User: The target is a DUF59 domain-containing protein from Acetobacteraceae: MTDKNTEAFHENVESDKPVLENNDQSSKEIGLPDQDDVIAAISTVYDPEIPVNVYELGLIYTIDLHDDGRVEIEMSLTAPNCPSAQELPEMIRLAVLAAPKVSSVEVRIVWDPPWDMSRMSDDARLALNLF

The starting nanobody, numbered sequentially along its chain, is: QVKLQESGGGLVQPGGSLRLSCASSVPLSSFNFMGWYRQAPGKQRELVAGILGRFATSYADSVKGRFTISRDDAKNTVFLQMNSLTTEDTAVYYCNAAVQEGGEKSQYWGQGTQVTVSS

Backbone model:
Amino acid sequence: MTDKNTEAFHENVESDKPVLENNDQSSKEIGLPDQDDVIAAISTVYDPEIPVNVYELGLIYTIDLHDDGRVEIEMSLTAPNCPSAQELPEMIRLAVLAAPKVSSVEVRIVWDPPWDMSRMSDDARLALNLF
Amino acid sequence: QVKLQESGGGLVQPGGSLRLSCASSVPLSSFNFMGWYRQAPGKQRELVAGILGRFATSYADSVKGRFTISRDDAKNTVFLQMNSLTTEDTAVYYCNAAVQEGGEKSQYWGQGTQVTVSS
């Protein structure tokens, strides 16, 4: 996969890795994603300051799955002024894009209802020594 | 050695305000969680307010809108601003900090500071 530019304008070529929407490496079946696979993908993403994955932290409010592999996610953040606010949605988008059958992912931040600690799973509260 | 020291407790009238401070002997960035617990006579200790990381705050339902937790990293200090106090807020308030590294957890507690709300 060569994304160079030169000079140029560009874009390019084959490559190794799970780059999914390009076509020469596209062995991926597209269709209605399995919710458990999407949740597992989301669960690999951690808040940059809190050592709990974003699913157990309770940041994911809705997951909409579509027959054409499109996934739409509404999520919130633990604080509206967090400097990492832009990074987390993109990390989630990329993680979910790699899940089986997924063709595209949209992640939107919502602020209502606001997040609070009551949204954390019991396991997350235990991991942080909270009750 | 981590030490946490609370200050700012005392006697206050209902409707009044107090500001608690918790000074840490180490930078606050050493912790994943810092917070305030309280224990009233005859009751279980409860989490009042906490900060996860630098920005994520949360509050017990009984104090939402009245209490504000904040941190000053330059002073290694966490604060609890308590407004509109009632007699139900009377308790010993404890500063707590927690860190998890490599699957191991450590907690640190201050000695506590008494807050008494009485007319």
């Amino acid at each position: 996969m060569t994304d160079k530019n030169t000079e140029a304008f560009h874009e390019n070529v084959e490559s190794d890795k799970p780059v999914l929407e390009n076509n020469d490496q596209s062995s991926k079946e597209i269709g209605l994603p399995d919710q458990d696979d999407v949740i597992a993908a989301i669960s690999t993403v951690y808040d940059p300051e809190i050592p709990v994955n974003v699913y157990e932290l309770g940041l994911i409010y809705t997951i909409d799955l579509h027959d054409d592999g499109r996934v739409e996610i509404e999520m919130s953040l633990t604080a509206p002024n967090c400097p990492s606010a832009q990074e987390l949605p993109e990390m989630i988008r990329l993680a979910v894009l790699a899940a089986p059958k997924v063709s595209s992912v949209e992640v939107r931040i919502v602020w209502d209802p606001p997040w609070d600690m009551s949204r954390m799973s019991d396991d997350a509260r235990l991991a942080l020594n909270l009750f | 050695q981590v030490k946490l020291q609370e200050s700012g407790g005392g006697l206050v009238q209902p409707g009044g305000s107090l500001r608690l401070s918790c000074a840490s002997s180490v930078p606050l960035s050493s912790f994943n969680f810092m917070g305030w617990y309280r224990q009233a006579p005859g009751k279980q200790r409860e989490l009042v307010a906490g900060i996860l990381g630098r920005f994520a705050t949360s509050y017990a339902d009984s104090v939402k809108g009245r209490f504000t937790i904040s941190r000053d990293d330059a002073k290694n200090t966490v604060f609890l601003q308590m407004n509109s106090l009632t007699t139900e807020d009377t308790a010993v308030y404890y500063c707590n900090a927690a860190v998890q590294e490599g699957g191991e957890k450590s907690q640190y507690w201050g000695q506590g500071t008494q807050v008494t709300v009485s007319s």

Reply: All structures and outcomes here come from computational predictions, not measurements.

User: What does Gly53Gln do in the nanobody's CDR2?

Reply: The modelled interface deteriorates. Gly53 only grazes the target's Glu49 and Ile50, and with glutamine the nanobody cannot be placed reliably. There may be little room for a side chain here.

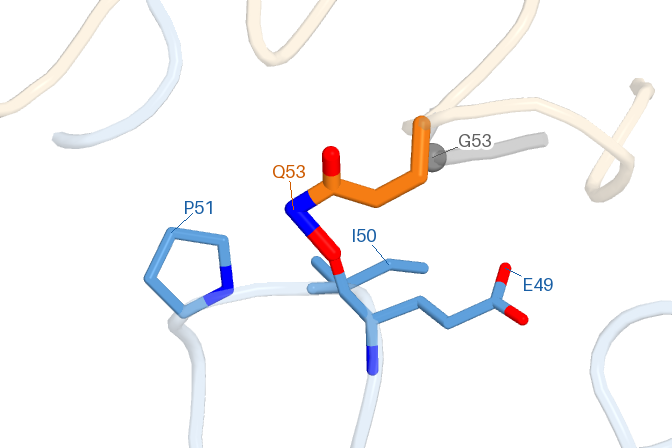
Gly53Gln near the target's Glu49, Ile50 and Pro51, with the old side chain gray, the new one orange and target residues blue. Dashes in these pictures mark polar contacts in a single prediction; some don't hold up in repeat predictions, and the text doesn't count them.

User: What about Ala56His, also in CDR2?

Reply: It is predicted to bind worse than the starting design. Ala56 rests against the target's Thr78, while the histidine mutant has no dependable pose, perhaps because its ring is too bulky.

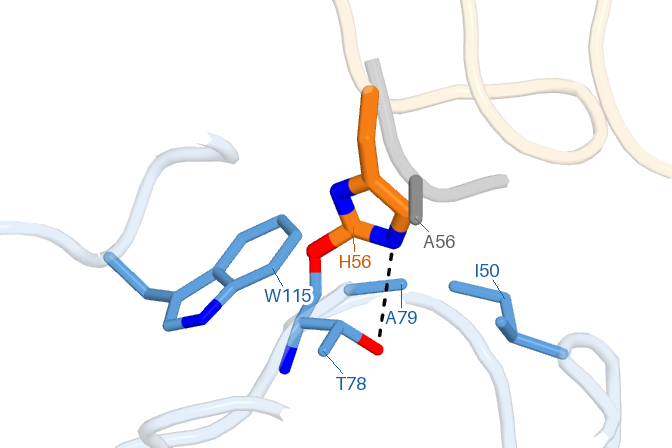
Ala56His beside the target's Ile50, Thr78, Ala79 and Trp115.

User: And Phe55Leu next door?

Reply: This mutation is predicted to diminish binding. Phe55 lies against the target's Glu49 and Cys82, and leucine leaves the complex uncertain. Hydrophobicity alone may not replace a broad, flat ring.

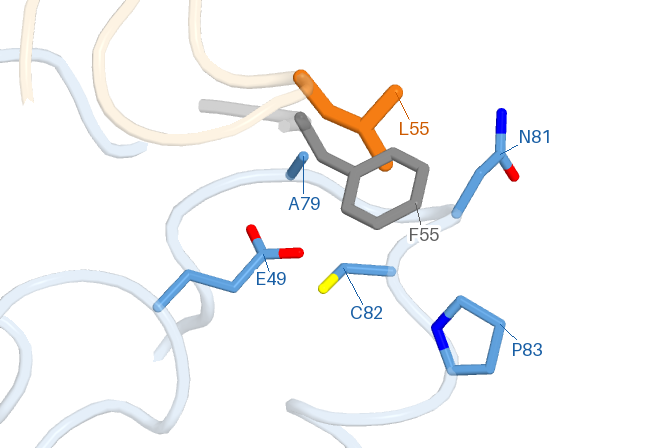
Phe55Leu with the target's Glu49, Cys82 and Pro83.

User: How does Asn32Ile/Gly53Pro fare?

Reply: The modelled interaction gets weaker. Asn32, in CDR1, touches the target's Pro51, and Gly53 skims Glu49 and Ile50, but the mutant's placement is unreliable. Proline could strain CDR2, though either mutation may be responsible.

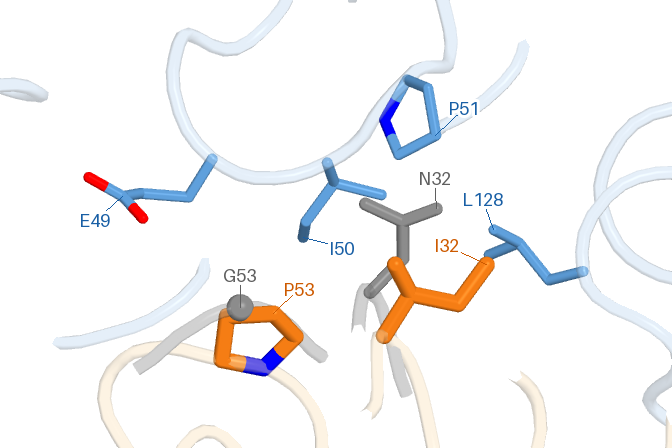
Asn32Ile/Gly53Pro near the target's Glu49, Ile50, Pro51 and Leu128.

User: What happens with Phe55Val?

Reply: It is predicted to be harmful, so the starting design remains the running best. No trustworthy pose emerges. Like leucine, valine probably covers the target's Glu49 and Cys82 less well than the aromatic ring.

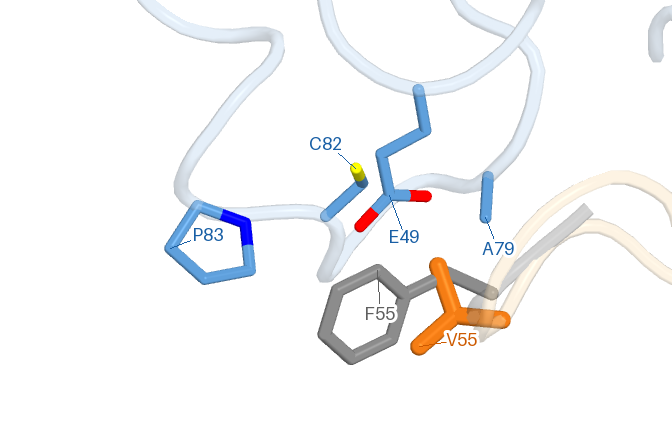
Phe55Val beside the target's Glu49, Cys82 and Pro83.

User: And Asn32Tyr?

Reply: The modelled interface improves, making this the running best. Tyrosine keeps asparagine's contact with the target's Pro51, and also reaches Leu128 and hydrogen-bonds to its backbone. A long ring with a polar tip seems suited to spanning these residues.

In CDR3, Gln100 and Lys105 now meet Pro51 too, although Lys105 loses its contact with the target's Asn129 and its hydrogen bond to the Leu126 backbone.

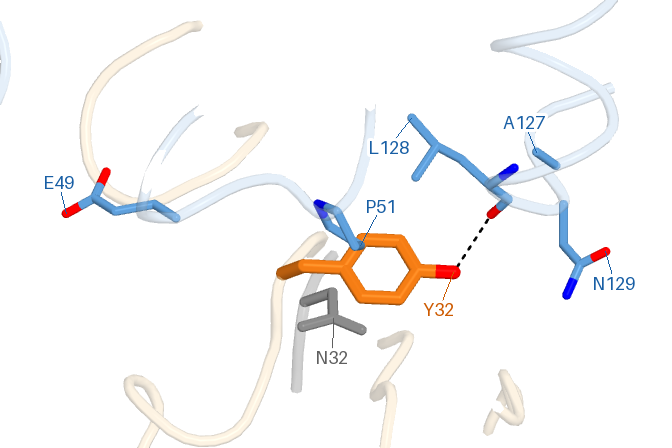
Asn32Tyr with the target's Pro51, Ala127, Leu128 and Asn129.

User: With Tyr32 carried forward, what does Gly53Ala/Ser58Ala do?

Reply: It is predicted to bind worse than the running best. Gly53 sits at the edge of the target's Glu49 and Ile50, and Ser58 in CDR2 touches Met117. The mutant's pose is doubtful, and the two effects cannot be separated.

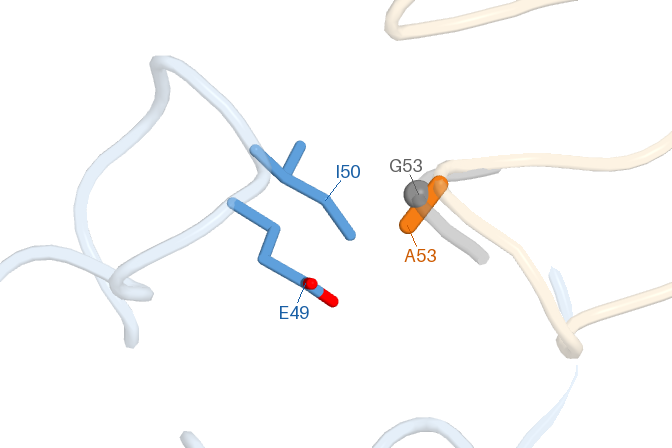
Gly53Ala near the target's Glu49 and Ile50.

User: What about Ser58Ile/Lys105Thr?

Reply: The modelled interaction gets much stronger, and both mutations join the running best. Where Ser58 meets only the target's Met117, isoleucine nestles against Trp115, Met117 and Leu130. The nanobody's Leu52 also gains the target's Leu130 while losing Met120.

Lys105 lies against the target's Pro51, Ala127 and Leu128, whereas threonine merely brushes Ala127 and Asn129. Fuller hydrophobic packing is a plausible reason for the gain, but this mutant cannot assign the credit.

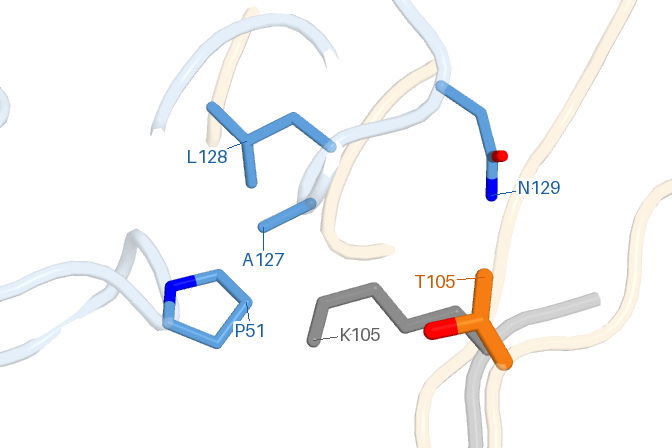
Lys105Thr near the target's Pro51, Ala127, Leu128 and Asn129.

User: How does Tyr32Arg/Tyr59Ile compare with that?

Reply: The modelled interface deteriorates sharply, with no credible arrangement of the complex. The mutant removes the ring that spans the target's Pro51 and Leu128, while Tyr59 in CDR2 hardly reaches Met117. That makes position 32 the likelier cause, though Tyr59 could support the nanobody's own structure.

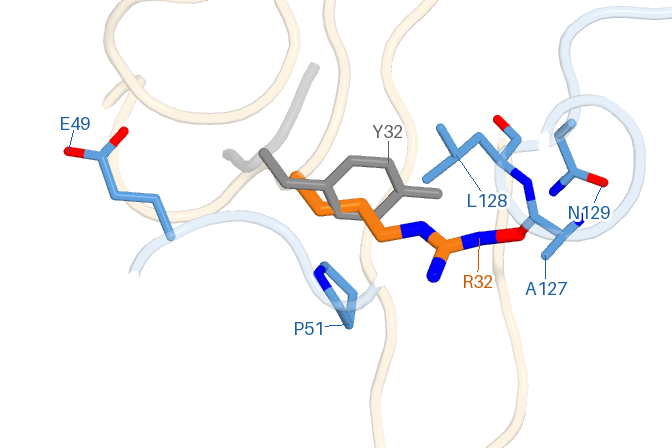
Tyr32Arg with the target's Glu49, Pro51 and Leu128.

User: And Tyr32Gln/Phe55Tyr?

Reply: This pair is predicted to diminish binding greatly. Gln32 still touches the target's Pro51 but loses both the packing and the backbone hydrogen bond with Leu128. Tyr55 keeps phenylalanine's contacts with Cys82 and Pro83 and adds Glu49. The lost contacts point toward position 32, without clearing Tyr55.

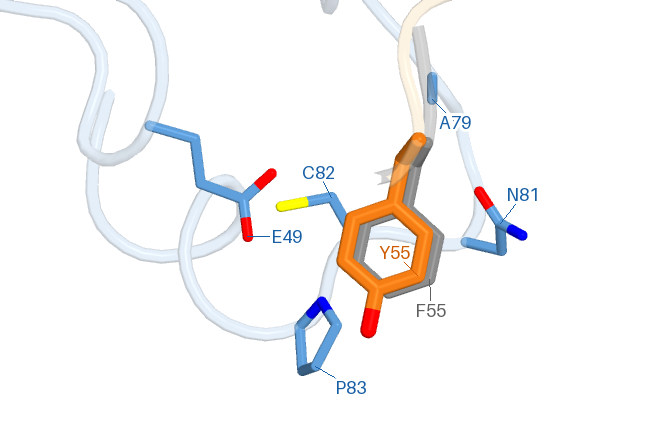
Phe55Tyr beside the target's Glu49, Cys82 and Pro83.

User: What does Ile58Gln do alone?

Reply: It is predicted to bind much worse. Glutamine retains the target's Met117 but gives up Trp115 and Leu130. Nearby, the nanobody's Leu47 loses Met117, Leu52 trades Leu130 for Trp115, and Gln107 replaces Tyr37 in hydrogen-bonding to the target's Asn129 backbone.

This single mutation shows that Ile58 matters in the model, probably because a polar amide suits this greasy patch poorly.

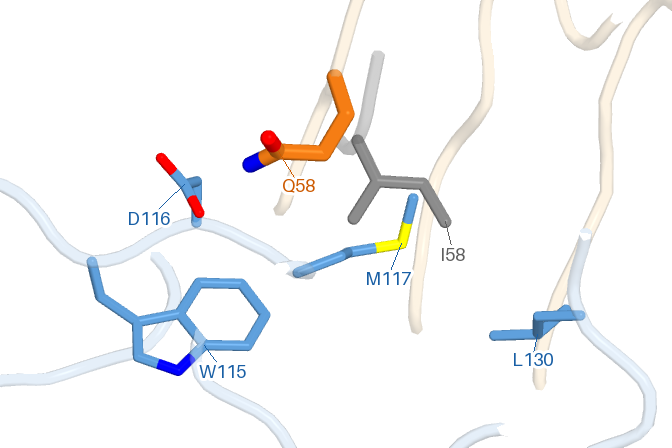
Ile58Gln with the target's Trp115, Met117 and Leu130.

User: What about Ala56Thr?

Reply: It is predicted to boost binding and is carried into the running best. Alanine touches only the target's Thr78. Threonine hydrogen-bonds to that residue and extends the packing to Ile50 and Trp115. Its hydroxyl and methyl groups appear to match this mixed surface without histidine's bulk.

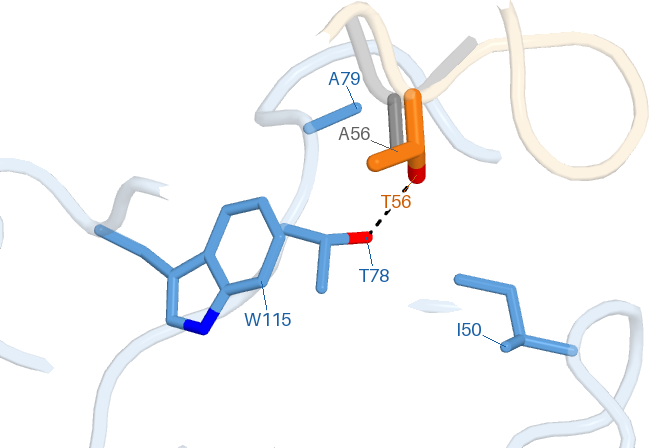
Ala56Thr among the target's Ile50, Thr78, Ala79 and Trp115.

User: And Leu52Glu in CDR2?

Reply: The modelled interaction gets far weaker. Leu52 sits against the target's Ile50 and Leu130, and with glutamate the prediction finds no convincing pose. Burying a charge among those nonpolar side chains is probably costly.

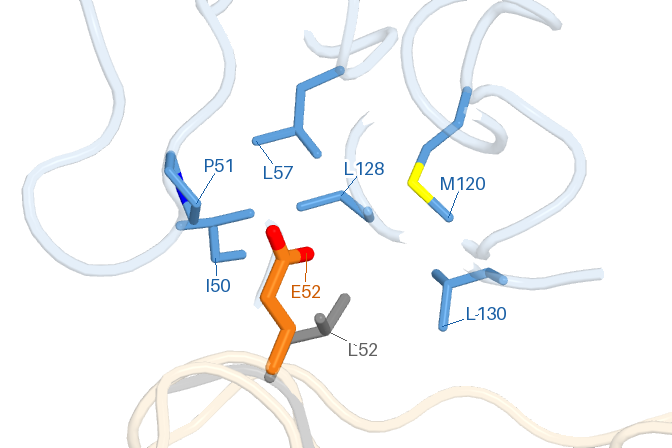
Leu52Glu, laid onto the earlier design's pose, near the target's Ile50, Leu128 and Leu130.

User: What happens with Tyr32Asn/Ile58Ser?

Reply: Restoring these starting residues is predicted to be very harmful, and the pose becomes unreliable. Tyr32 reaches the target's Pro51 and Leu128, and Ile58 covers Trp115, Met117 and Leu130. The shorter polar residues presumably sacrifice much of that, though their shares of the loss are unknown.

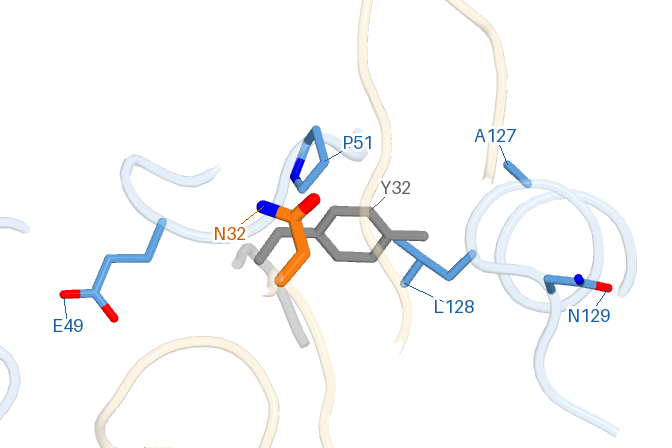
Tyr32Asn near the target's Pro51, Ala127 and Leu128.

User: How does Arg54Trp in CDR2 fare?

Reply: The modelled interface deteriorates. Both residues make a backbone hydrogen bond with the target's Glu49, so the contacts do not explain the decline. Losing a positive charge near that glutamate is one possibility.

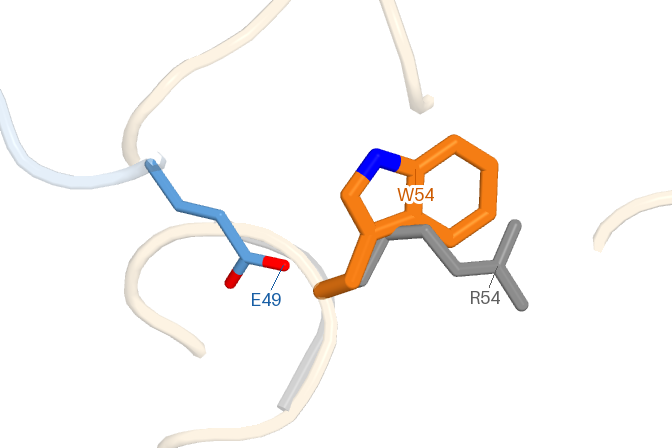
Arg54Trp beside the target's Glu49.

User: Which design is best overall?

Reply: The one carrying Asn32Tyr/Ala56Thr/Ser58Ile/Lys105Thr, which has a confidently modelled interface and is predicted to bind far better than the start.

Its sequence is: QVKLQESGGGLVQPGGSLRLSCASSVPLSSFYFMGWYRQAPGKQRELVAGILGRFTTIYADSVKGRFTISRDDAKNTVFLQMNSLTTEDTAVYYCNAAVQEGGETSQYWGQGTQVTVSS

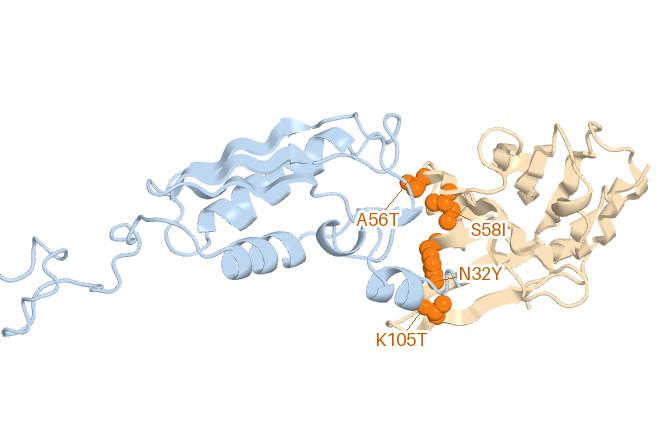
The whole final complex, with the target pale blue, the nanobody pale orange and the side chains that differ from the start as orange spheres.

User: What does this target want from a binder?

Reply: The predictions favor hydrophobic packing with well-placed hydrogen bonds, mostly on the target's loops. Nanobody residues Leu52 and Ile58 cover the nonpolar patch of Ile50, Trp115, Met117 and Leu130. Tyr32 spans Pro51 and Leu128 and bonds to the latter's backbone. Position 55 favors phenylalanine against Glu49, Asn81, Cys82 and Pro83, while position 56 favors a compact threonine that bonds to Thr78.

Around these, the nanobody's Phe33 meets Leu130, Leu47 meets Met117, Tyr37 bonds to the Asn129 backbone, and Lys64 forms a salt bridge with Asp116, though none is tested by mutation. The contribution of Thr105 alone is unknown.

The predictions also favor keeping Gly53 and Arg54. They argue against a charge at 52, a polar side chain at 58, smaller aliphatic residues at 55, a bulky ring at 56 and, on evidence mostly from paired mutations, giving up tyrosine at 32.